Nanobody design against a Percomorphaceae CARD domain-containing protein

One helical glutamate stands out at this site, where the starting nanobody hydrogen-bonds to it from both CDR1 and CDR2. The target is a CARD domain-containing protein from Percomorphaceae fishes, possibly just one domain of it. All structures and binding outcomes here are computed, and none has been measured.

Target: MSRLLTVRSQFIERVSEPVLNKLLDKLLQQRVINDQEMESVRSQQSRADKARDVMDTVRRKGREARLLLIAALCEEDRCLSTELNLNEDRLGKSL

Starting nanobody: QVQLVESGGGLVQPGRSLRLSCAASGYNVSLLAMAWYRQAPGKQRELVASITSYGTTKYADSVKGRFTISRDNGKNTVYLQMNSLKPEDTAVYYCNVRYIDYWGQGTQVTVSS

Structure prediction before any mutation:
């Protein structure tokens, strides 16, 4: 399984709803997502569907959007970001 | 596009102070955690100080009590106040948005008599 599919699957399975809400607030504030995309996520019935919608929306928006999601996750859920090997800030190169 | 520009380095005598600045563009410095790193010749880059989006600060043990990280949202700038400088603080200092792969050219700090 590729690393990209593993990161997506683990994010969807493991991110909590409180963390998702904090990520969404930061993504909206930086204009990575718009109000329509925020409402789409909020309309999902399950946490996993919300996480899936966030991940897939950010992935469609390109590298800068993905880096901002990762940085926000590293700040808001250190345990999960560490387990996903997302904490490589000092060596620099992105996904 | 995010850009970070460090400034304020120089040559100073031990015991003196410097204030480093990190001006950001294309990014709001209050949004995510910000950090200062340093790299001395022949050594790995090390974290010196960080400030979270909530304002919580952390410092390397070697600088604790001497260095202070701060943020001025009006100027979109992060600072590192370096007091009681020692020769072992000699390094290139880099500003960084934590966990993002953007590094500037850095600013040289040299502490020597």
């Amino acid at each position: 399984m590729s690393r990209l599919l593993t990161v997506r699957s683990q994010f969807i399975e493991r991110v909590s709803e409180p963390v998702l809400n904090k990520l969404l607030d930061k993504l909206l504030q930086q204009r990575v997502i718009n109000d329509q995309e925020m409402e789409s996520v909020r309309s999902q019935q399950s946490r996993a569907d919300k996480a899936r919608d966030v991940m897939d929306t950010v992935r469609r928006k390109g590298r800068e959007a993905r880096l901002l999601l990762i940085a926000a996750l590293c700040e808001e859920d250190r345990c999960l970001s560490t387990e996903l090997n997302l904490n490589e800030d000092r060596l620099g190169k992105s996904l | 596009q995010v850009q970070l520009v460090e400034s304020g380095g120089g040559l100073v005598q031990p015991g003196r102070s410097l204030r480093l600045s990190c001006a950001a563009s294309g990014y709001n410095v209050s949004l995510l955690a910000m950090a200062w790193y340093r790299q001395a010749p022949g050594k790995q880059r090390e974290l010196v100080a960080s400030i979270t989006s909530y304002g919580t600060t952390k410092y390397a043990d070697s600088v604790k009590g001497r260095f202070t990280i701060s943020r001025d949202n009006g100027k979109n700038t992060v600072y590192l106040q370096m007091n009681s400088l020692k020769p072992e603080d000699t390094a290139v200092y880099y500003c960084n948005v934590r966990y993002i792969d953007y590094w500037g050219q850095g600013t040289q700090v040299t502490v020597s008599s």

Numbering is sequential along each chain, without an antibody scheme. That glutamate is target Glu75, beside a nonpolar patch of Leu67, Leu68, Ala71 and Ala72. Each step modifies the template, meaning the best design so far, and is compared with it.

Step 1. L31D, in CDR1, reduces predicted binding. Binder Leu31 rests against target Lys26, Gln29 and Gln30, with a backbone hydrogen bond to Lys26. The aspartate variant cannot be placed reliably, which suggests that covering these long side chains matters more than offering the lysine an opposite charge.

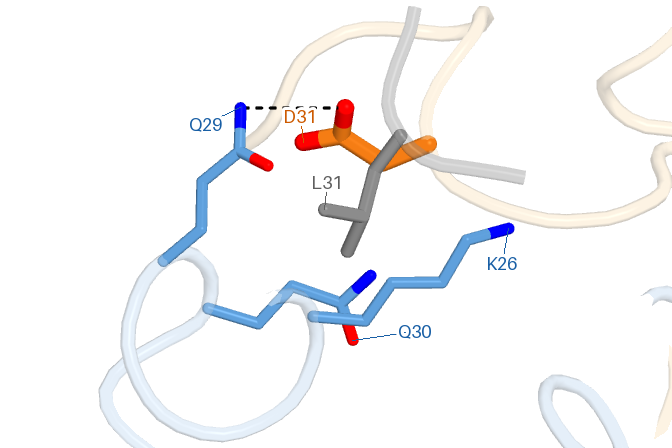
L31D beside target Lys26, Gln29 and Gln30, with the old side chain gray, the new one orange and target residues blue. Only one of the repeated predictions is pictured each time, with dashes for its possible hydrogen bonds; some don't hold up in repeat predictions, and the text doesn't count them.

Step 2. L32H, also in CDR1, is computed to be unfavorable. Binder Leu32 covers target Ala71 and Ala72, and histidine leaves the binding mode uncertain. A polar ring probably suits these methyl groups poorly.

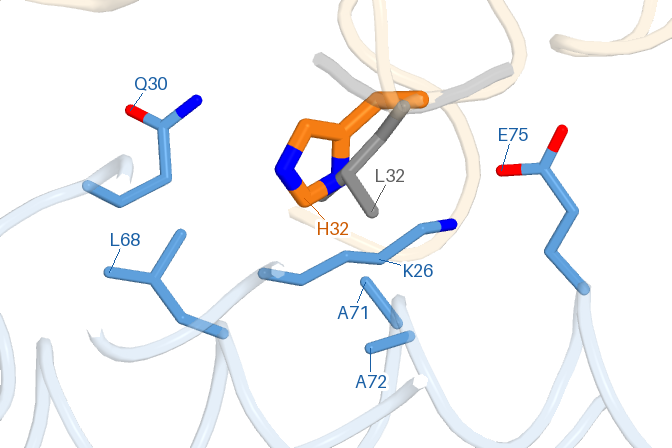
L32H near target Leu68, Ala71 and Ala72.

Step 3. With R98K in CDR3, predicted binding is unchanged. Binder Arg98 only grazes target Ala71, and lysine finds no lasting partner, so little is at stake in this pose. The starting design remains the template.

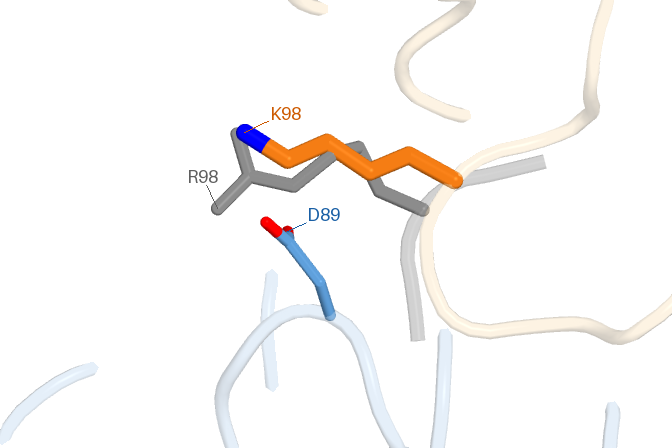
R98K with target Asp89.

Step 4. N28Q, in CDR1, outperforms the template in silico. Binder Asn28 hardly reaches target Gln30, whereas the longer glutamine hydrogen-bonds to the backbone of target Gln29 and uses its own backbone to bond to Gln30. The pose shifts: binder Gln1, Tyr99 and Ile100 gain contacts with target Glu64, Glu75 and Ile70, respectively, while binder Leu31 loses target Lys26. The benefit could come from the local bonds or the wider rearrangement. N28Q joins the template.

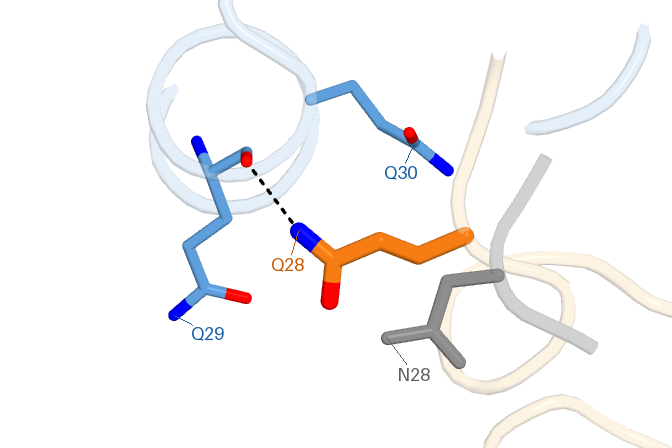
N28Q beside target Gln29 and Gln30.

Step 5. Predicted binding is reduced by Y99N in CDR3. Binder Tyr99 lies against target Cys74 and Glu75; asparagine keeps Cys74 and hydrogen-bonds to target Asn87, but loses Glu75. Although some CDR1 contacts return, a small amide apparently cannot replace the broad ring.

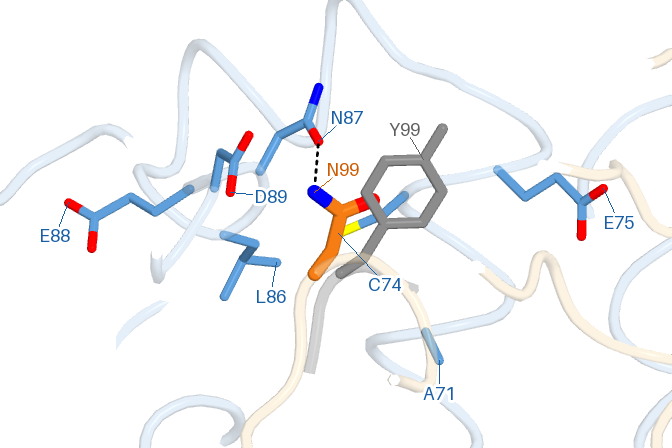
Y99N among target Cys74, Glu75 and Asn87.

Step 6. S53Y in CDR2 and I100N in CDR3 together greatly reduce predicted binding. Binder Ser53 hydrogen-bonds to target Lys26 and Glu75, while binder Ile100 covers target Leu67, Ile70 and Ala71. No dependable arrangement emerges for the variant. Tyrosine may crowd a tight polar spot and asparagine may mismatch the nonpolar patch, but their effects cannot be separated.

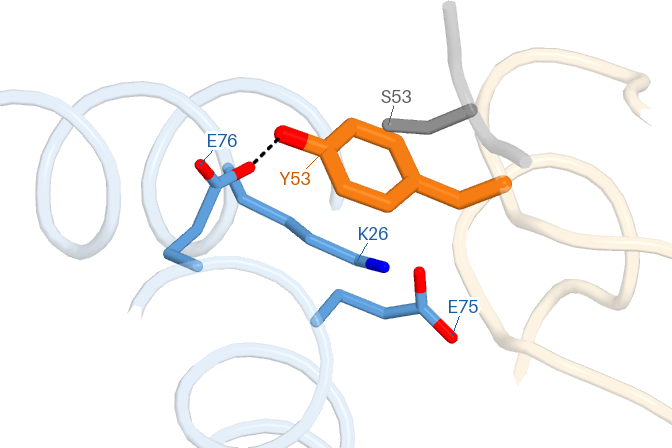
S53Y with target Lys26, Glu75 and Glu76.

Step 7. Y102D, in CDR3, underperforms in silico. Binder Tyr102 hydrogen-bonds to target Glu64 and leans on both Glu64 and Leu67. Aspartate trades these contacts for a salt bridge with target Arg63, and the Gln1, Tyr99 and Ile100 contacts gained in step 4 disappear. The charge pair seems a poor exchange for the ring.

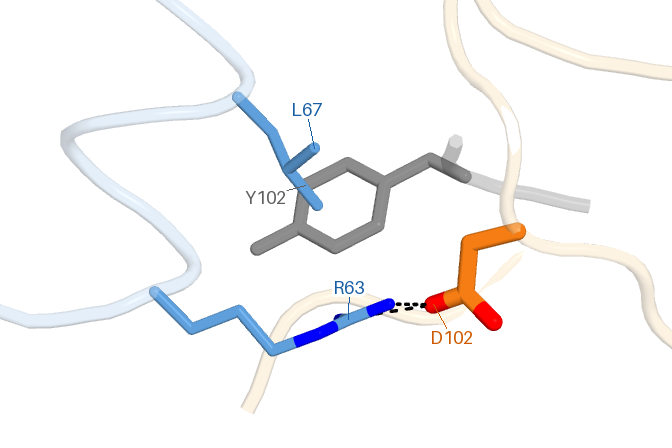
Y102D near target Arg63 and Leu67, with the old binder overlaid on the new pose.

Step 8. The CDR3 pair R98H and Y102N is computed to be unfavorable. Neither new side chain holds a contact with the target. Since binder Arg98 contributes little contact here, losing the Tyr102 ring from target Glu64 and Leu67 is the likelier cause, though this is not isolated.

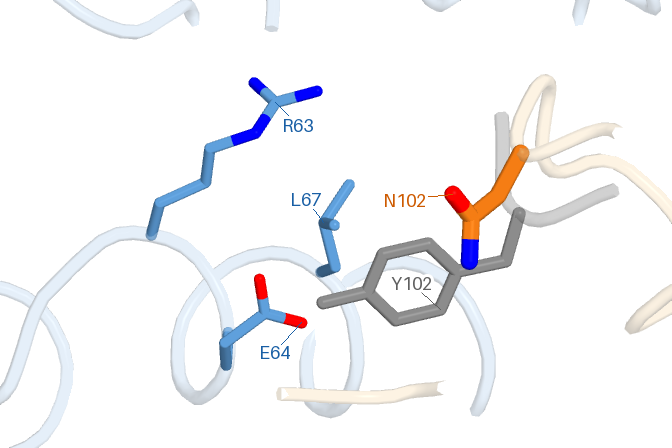
Y102N with target Arg63, Glu64 and Leu67.

Step 9. Q28P leaves predicted binding about the same. Proline gives up both hydrogen bonds from binder Gln28 to target Gln29 and Gln30 and makes no stable replacement. Those bonds alone therefore seem insufficient to explain step 4. The template keeps glutamine.

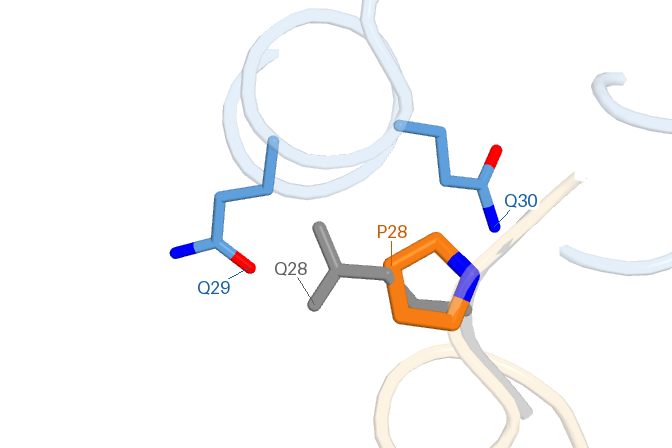
Q28P next to target Gln29 and Gln30.

Step 10. Y102F is computed to be neutral. Phenylalanine loses the hydrogen bond to target Glu64 but still lies against Glu64 and Leu67. Set beside the aspartate result, this suggests that the ring matters more than its hydroxyl. Tyrosine stays in the template.

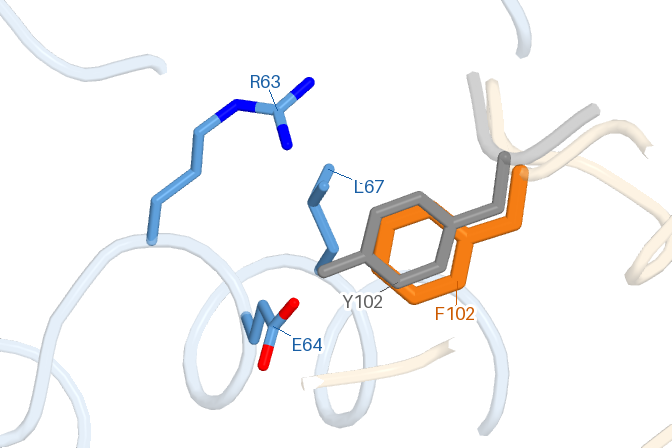
Y102F near target Arg63, Glu64 and Leu67.

Step 11. With T52D in CDR2 and I100F in CDR3, predicted binding is greatly improved. Binder Phe100 sits on target Leu67 and Leu68, where isoleucine covered Leu67, Ile70 and Ala71. Binder Thr52 only brushed target Glu75, and aspartate puts a like charge near it, which offers no obvious advantage. The pose shifts, and CDR1 forms a different set of hydrogen bonds: binder Gly26, Gln28 and Leu31 bond to target Gln30, Gln29 and Lys26, respectively. An aromatic ring on two leucines is a plausible explanation, but neither substitution is tested alone. Both enter the template.

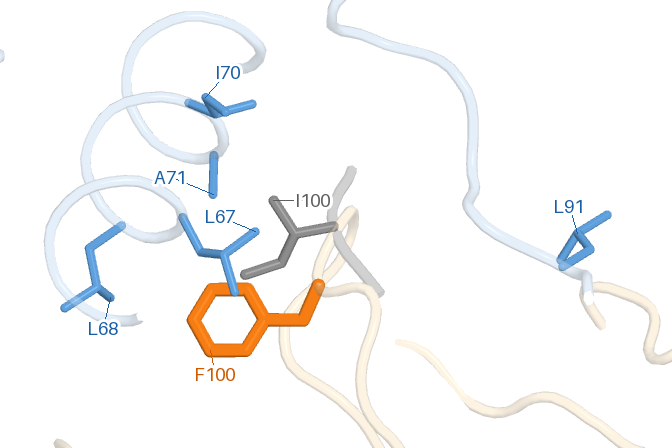
I100F among target Leu67, Leu68, Ile70 and Ala71.

Step 12. Y54D in CDR2 combined with F100T falls far below the template in silico. Binder Tyr54 hydrogen-bonds to target Glu76, whereas aspartate only skims Glu75. Threonine gives up the ring's hold on target Leu67 and Leu68, making just glancing contact with Leu67 and Ala71. Binder Val2 and Tyr27 also lose contacts with target Glu64 and Gln30, respectively.

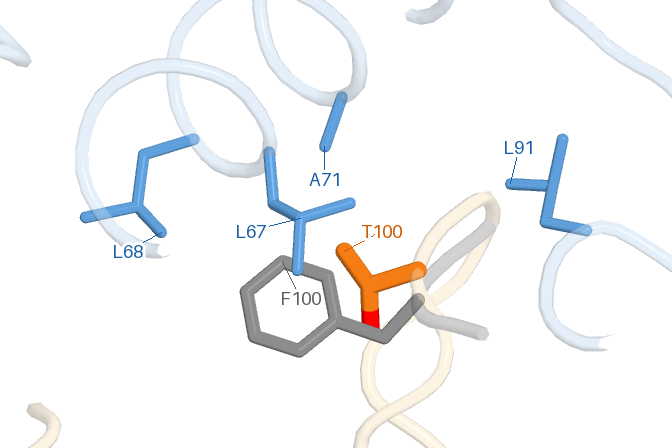
F100T with target Leu67, Leu68 and Ala71.

Step 13. Y54D alone leaves predicted binding essentially unchanged. The hydrogen bond to target Glu76 disappears with nothing in its place, so it appears dispensable. This points to F100T as the main cause of the loss in step 12, presumably because threonine is too small and polar to cover the leucines. The template retains Tyr54.

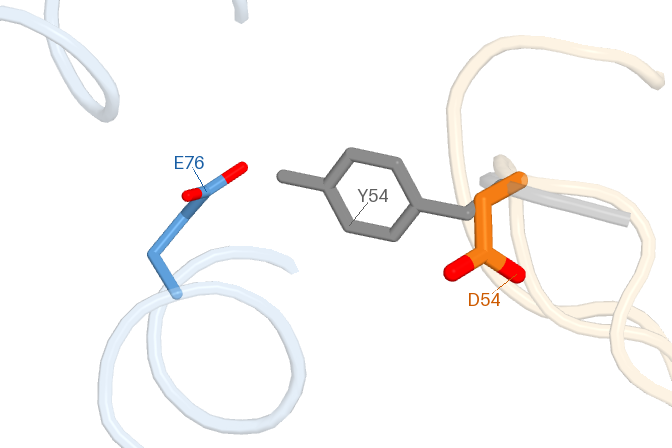
Y54D with target Glu76.

Step 14. Predicted binding is reduced when R98H and D101I are combined in CDR3. In the current template, binder Arg98 forms a salt bridge with target Asp89, and binder Asp101 forms another with target Arg63. Histidine keeps no contact, isoleucine settles against target Leu67 and Leu68, and the pose shifts. The added nonpolar contact apparently fails to offset the two lost charge pairs, whose separate worth is unknown.

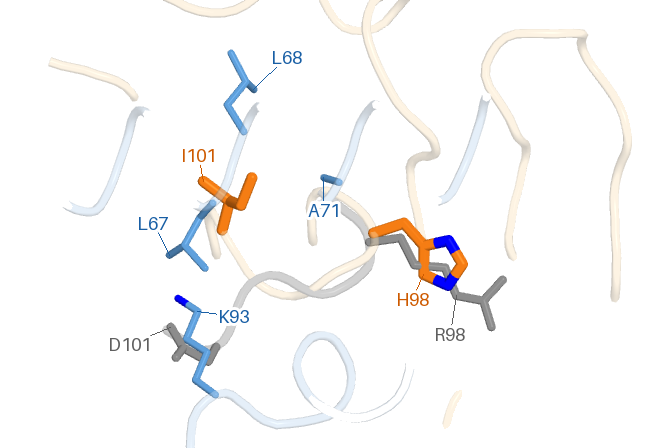
D101I and R98H with target Leu67, Leu68, Ala71 and Lys93, the old binder overlaid on the new pose.

Step 15. L32V together with Y102R underperforms in silico. Binder Leu32 now spans target Lys26, Leu68, Ala71 and Ala72, of which the shorter valine reaches only Ala71. Binder Arg102 forms a salt bridge with target Glu64, but loses Leu67 and approaches the like-charged Arg63. Either substitution could account for the decline.

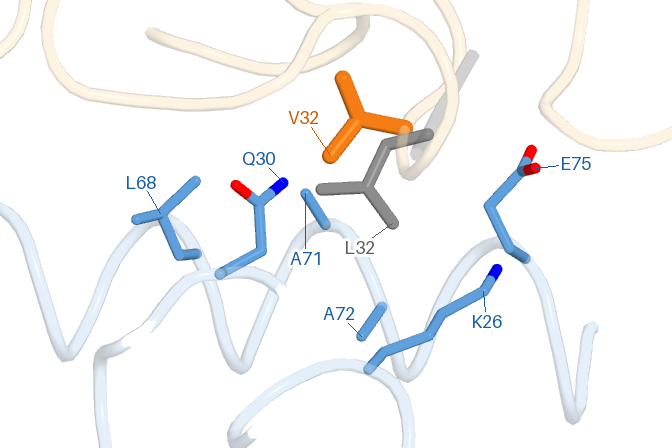
L32V among target Lys26, Leu68, Ala71 and Ala72.

Step 16. R98S with Y99S is computed to be strongly unfavorable. Binder Ser98 loses the salt bridge to target Asp89. Binder Tyr99 stretches across target Cys74, Asn87, Glu88 and Asp89, while its serine replacement contacts only Ala71. The pose shifts, probably because these two small side chains together release the target's loop.

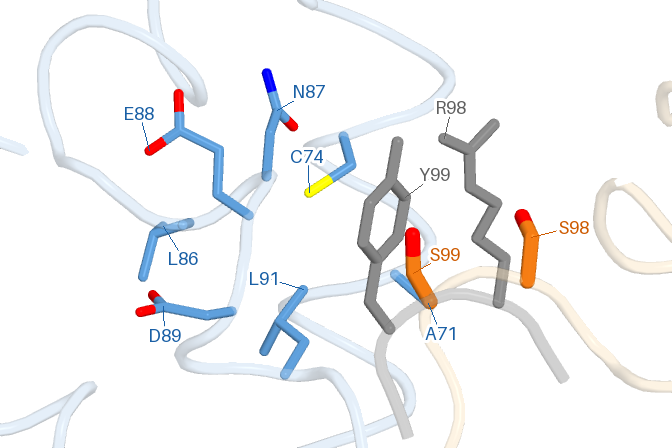
Y99S and R98S near target Ala71, Cys74, Asn87, Glu88 and Asp89.

The best design is the template from step 11, carrying N28Q, T52D and I100F. Its predicted binding is greatly improved over the start, and its modelled interface is moderately confident.

Final nanobody: QVQLVESGGGLVQPGRSLRLSCAASGYQVSLLAMAWYRQAPGKQRELVASIDSYGTTKYADSVKGRFTISRDNGKNTVYLQMNSLKPEDTAVYYCNVRYFDYWGQGTQVTVSS

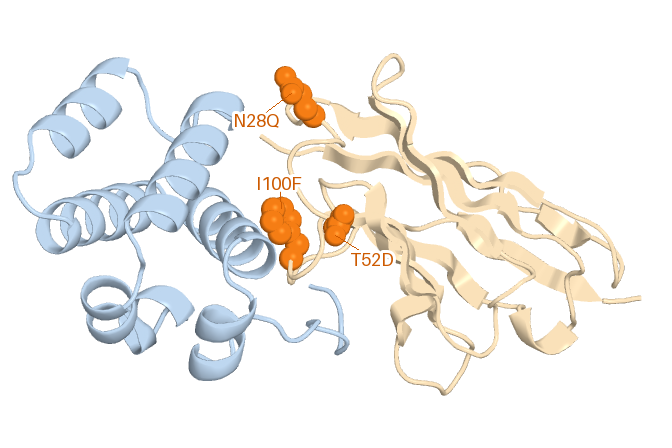
The final complex, with the target pale blue, the binder pale orange and side chains that differ from the start as orange spheres.

The predictions favor broad coverage of the target's helices. On the binder, that means a large hydrophobic residue at position 100, here phenylalanine over target Leu67 and Leu68, and leucines at 31 and 32 across the surface from target Lys26 to Ala72. They also favor tyrosine at 99, bridging target Cys74 and the Asn87 to Asp89 loop, and tyrosine or phenylalanine at 102 beside target Glu64 and Leu67.

Around this core, the modelled design uses binder Ser53 to hydrogen-bond to target Glu75, and binder Arg98 and Asp101 to pair with target Asp89 and Arg63. These look worth keeping, although the evidence comes from double substitutions. Glutamine at binder position 28 is favored over asparagine, with proline doing about as well where tested. Position 54 tolerates aspartate, and the contribution of Asp52 is unresolved. The main thing to avoid is replacing the core leucines and rings with small, polar or charged side chains, even when the exchange offers a new hydrogen bond or salt bridge.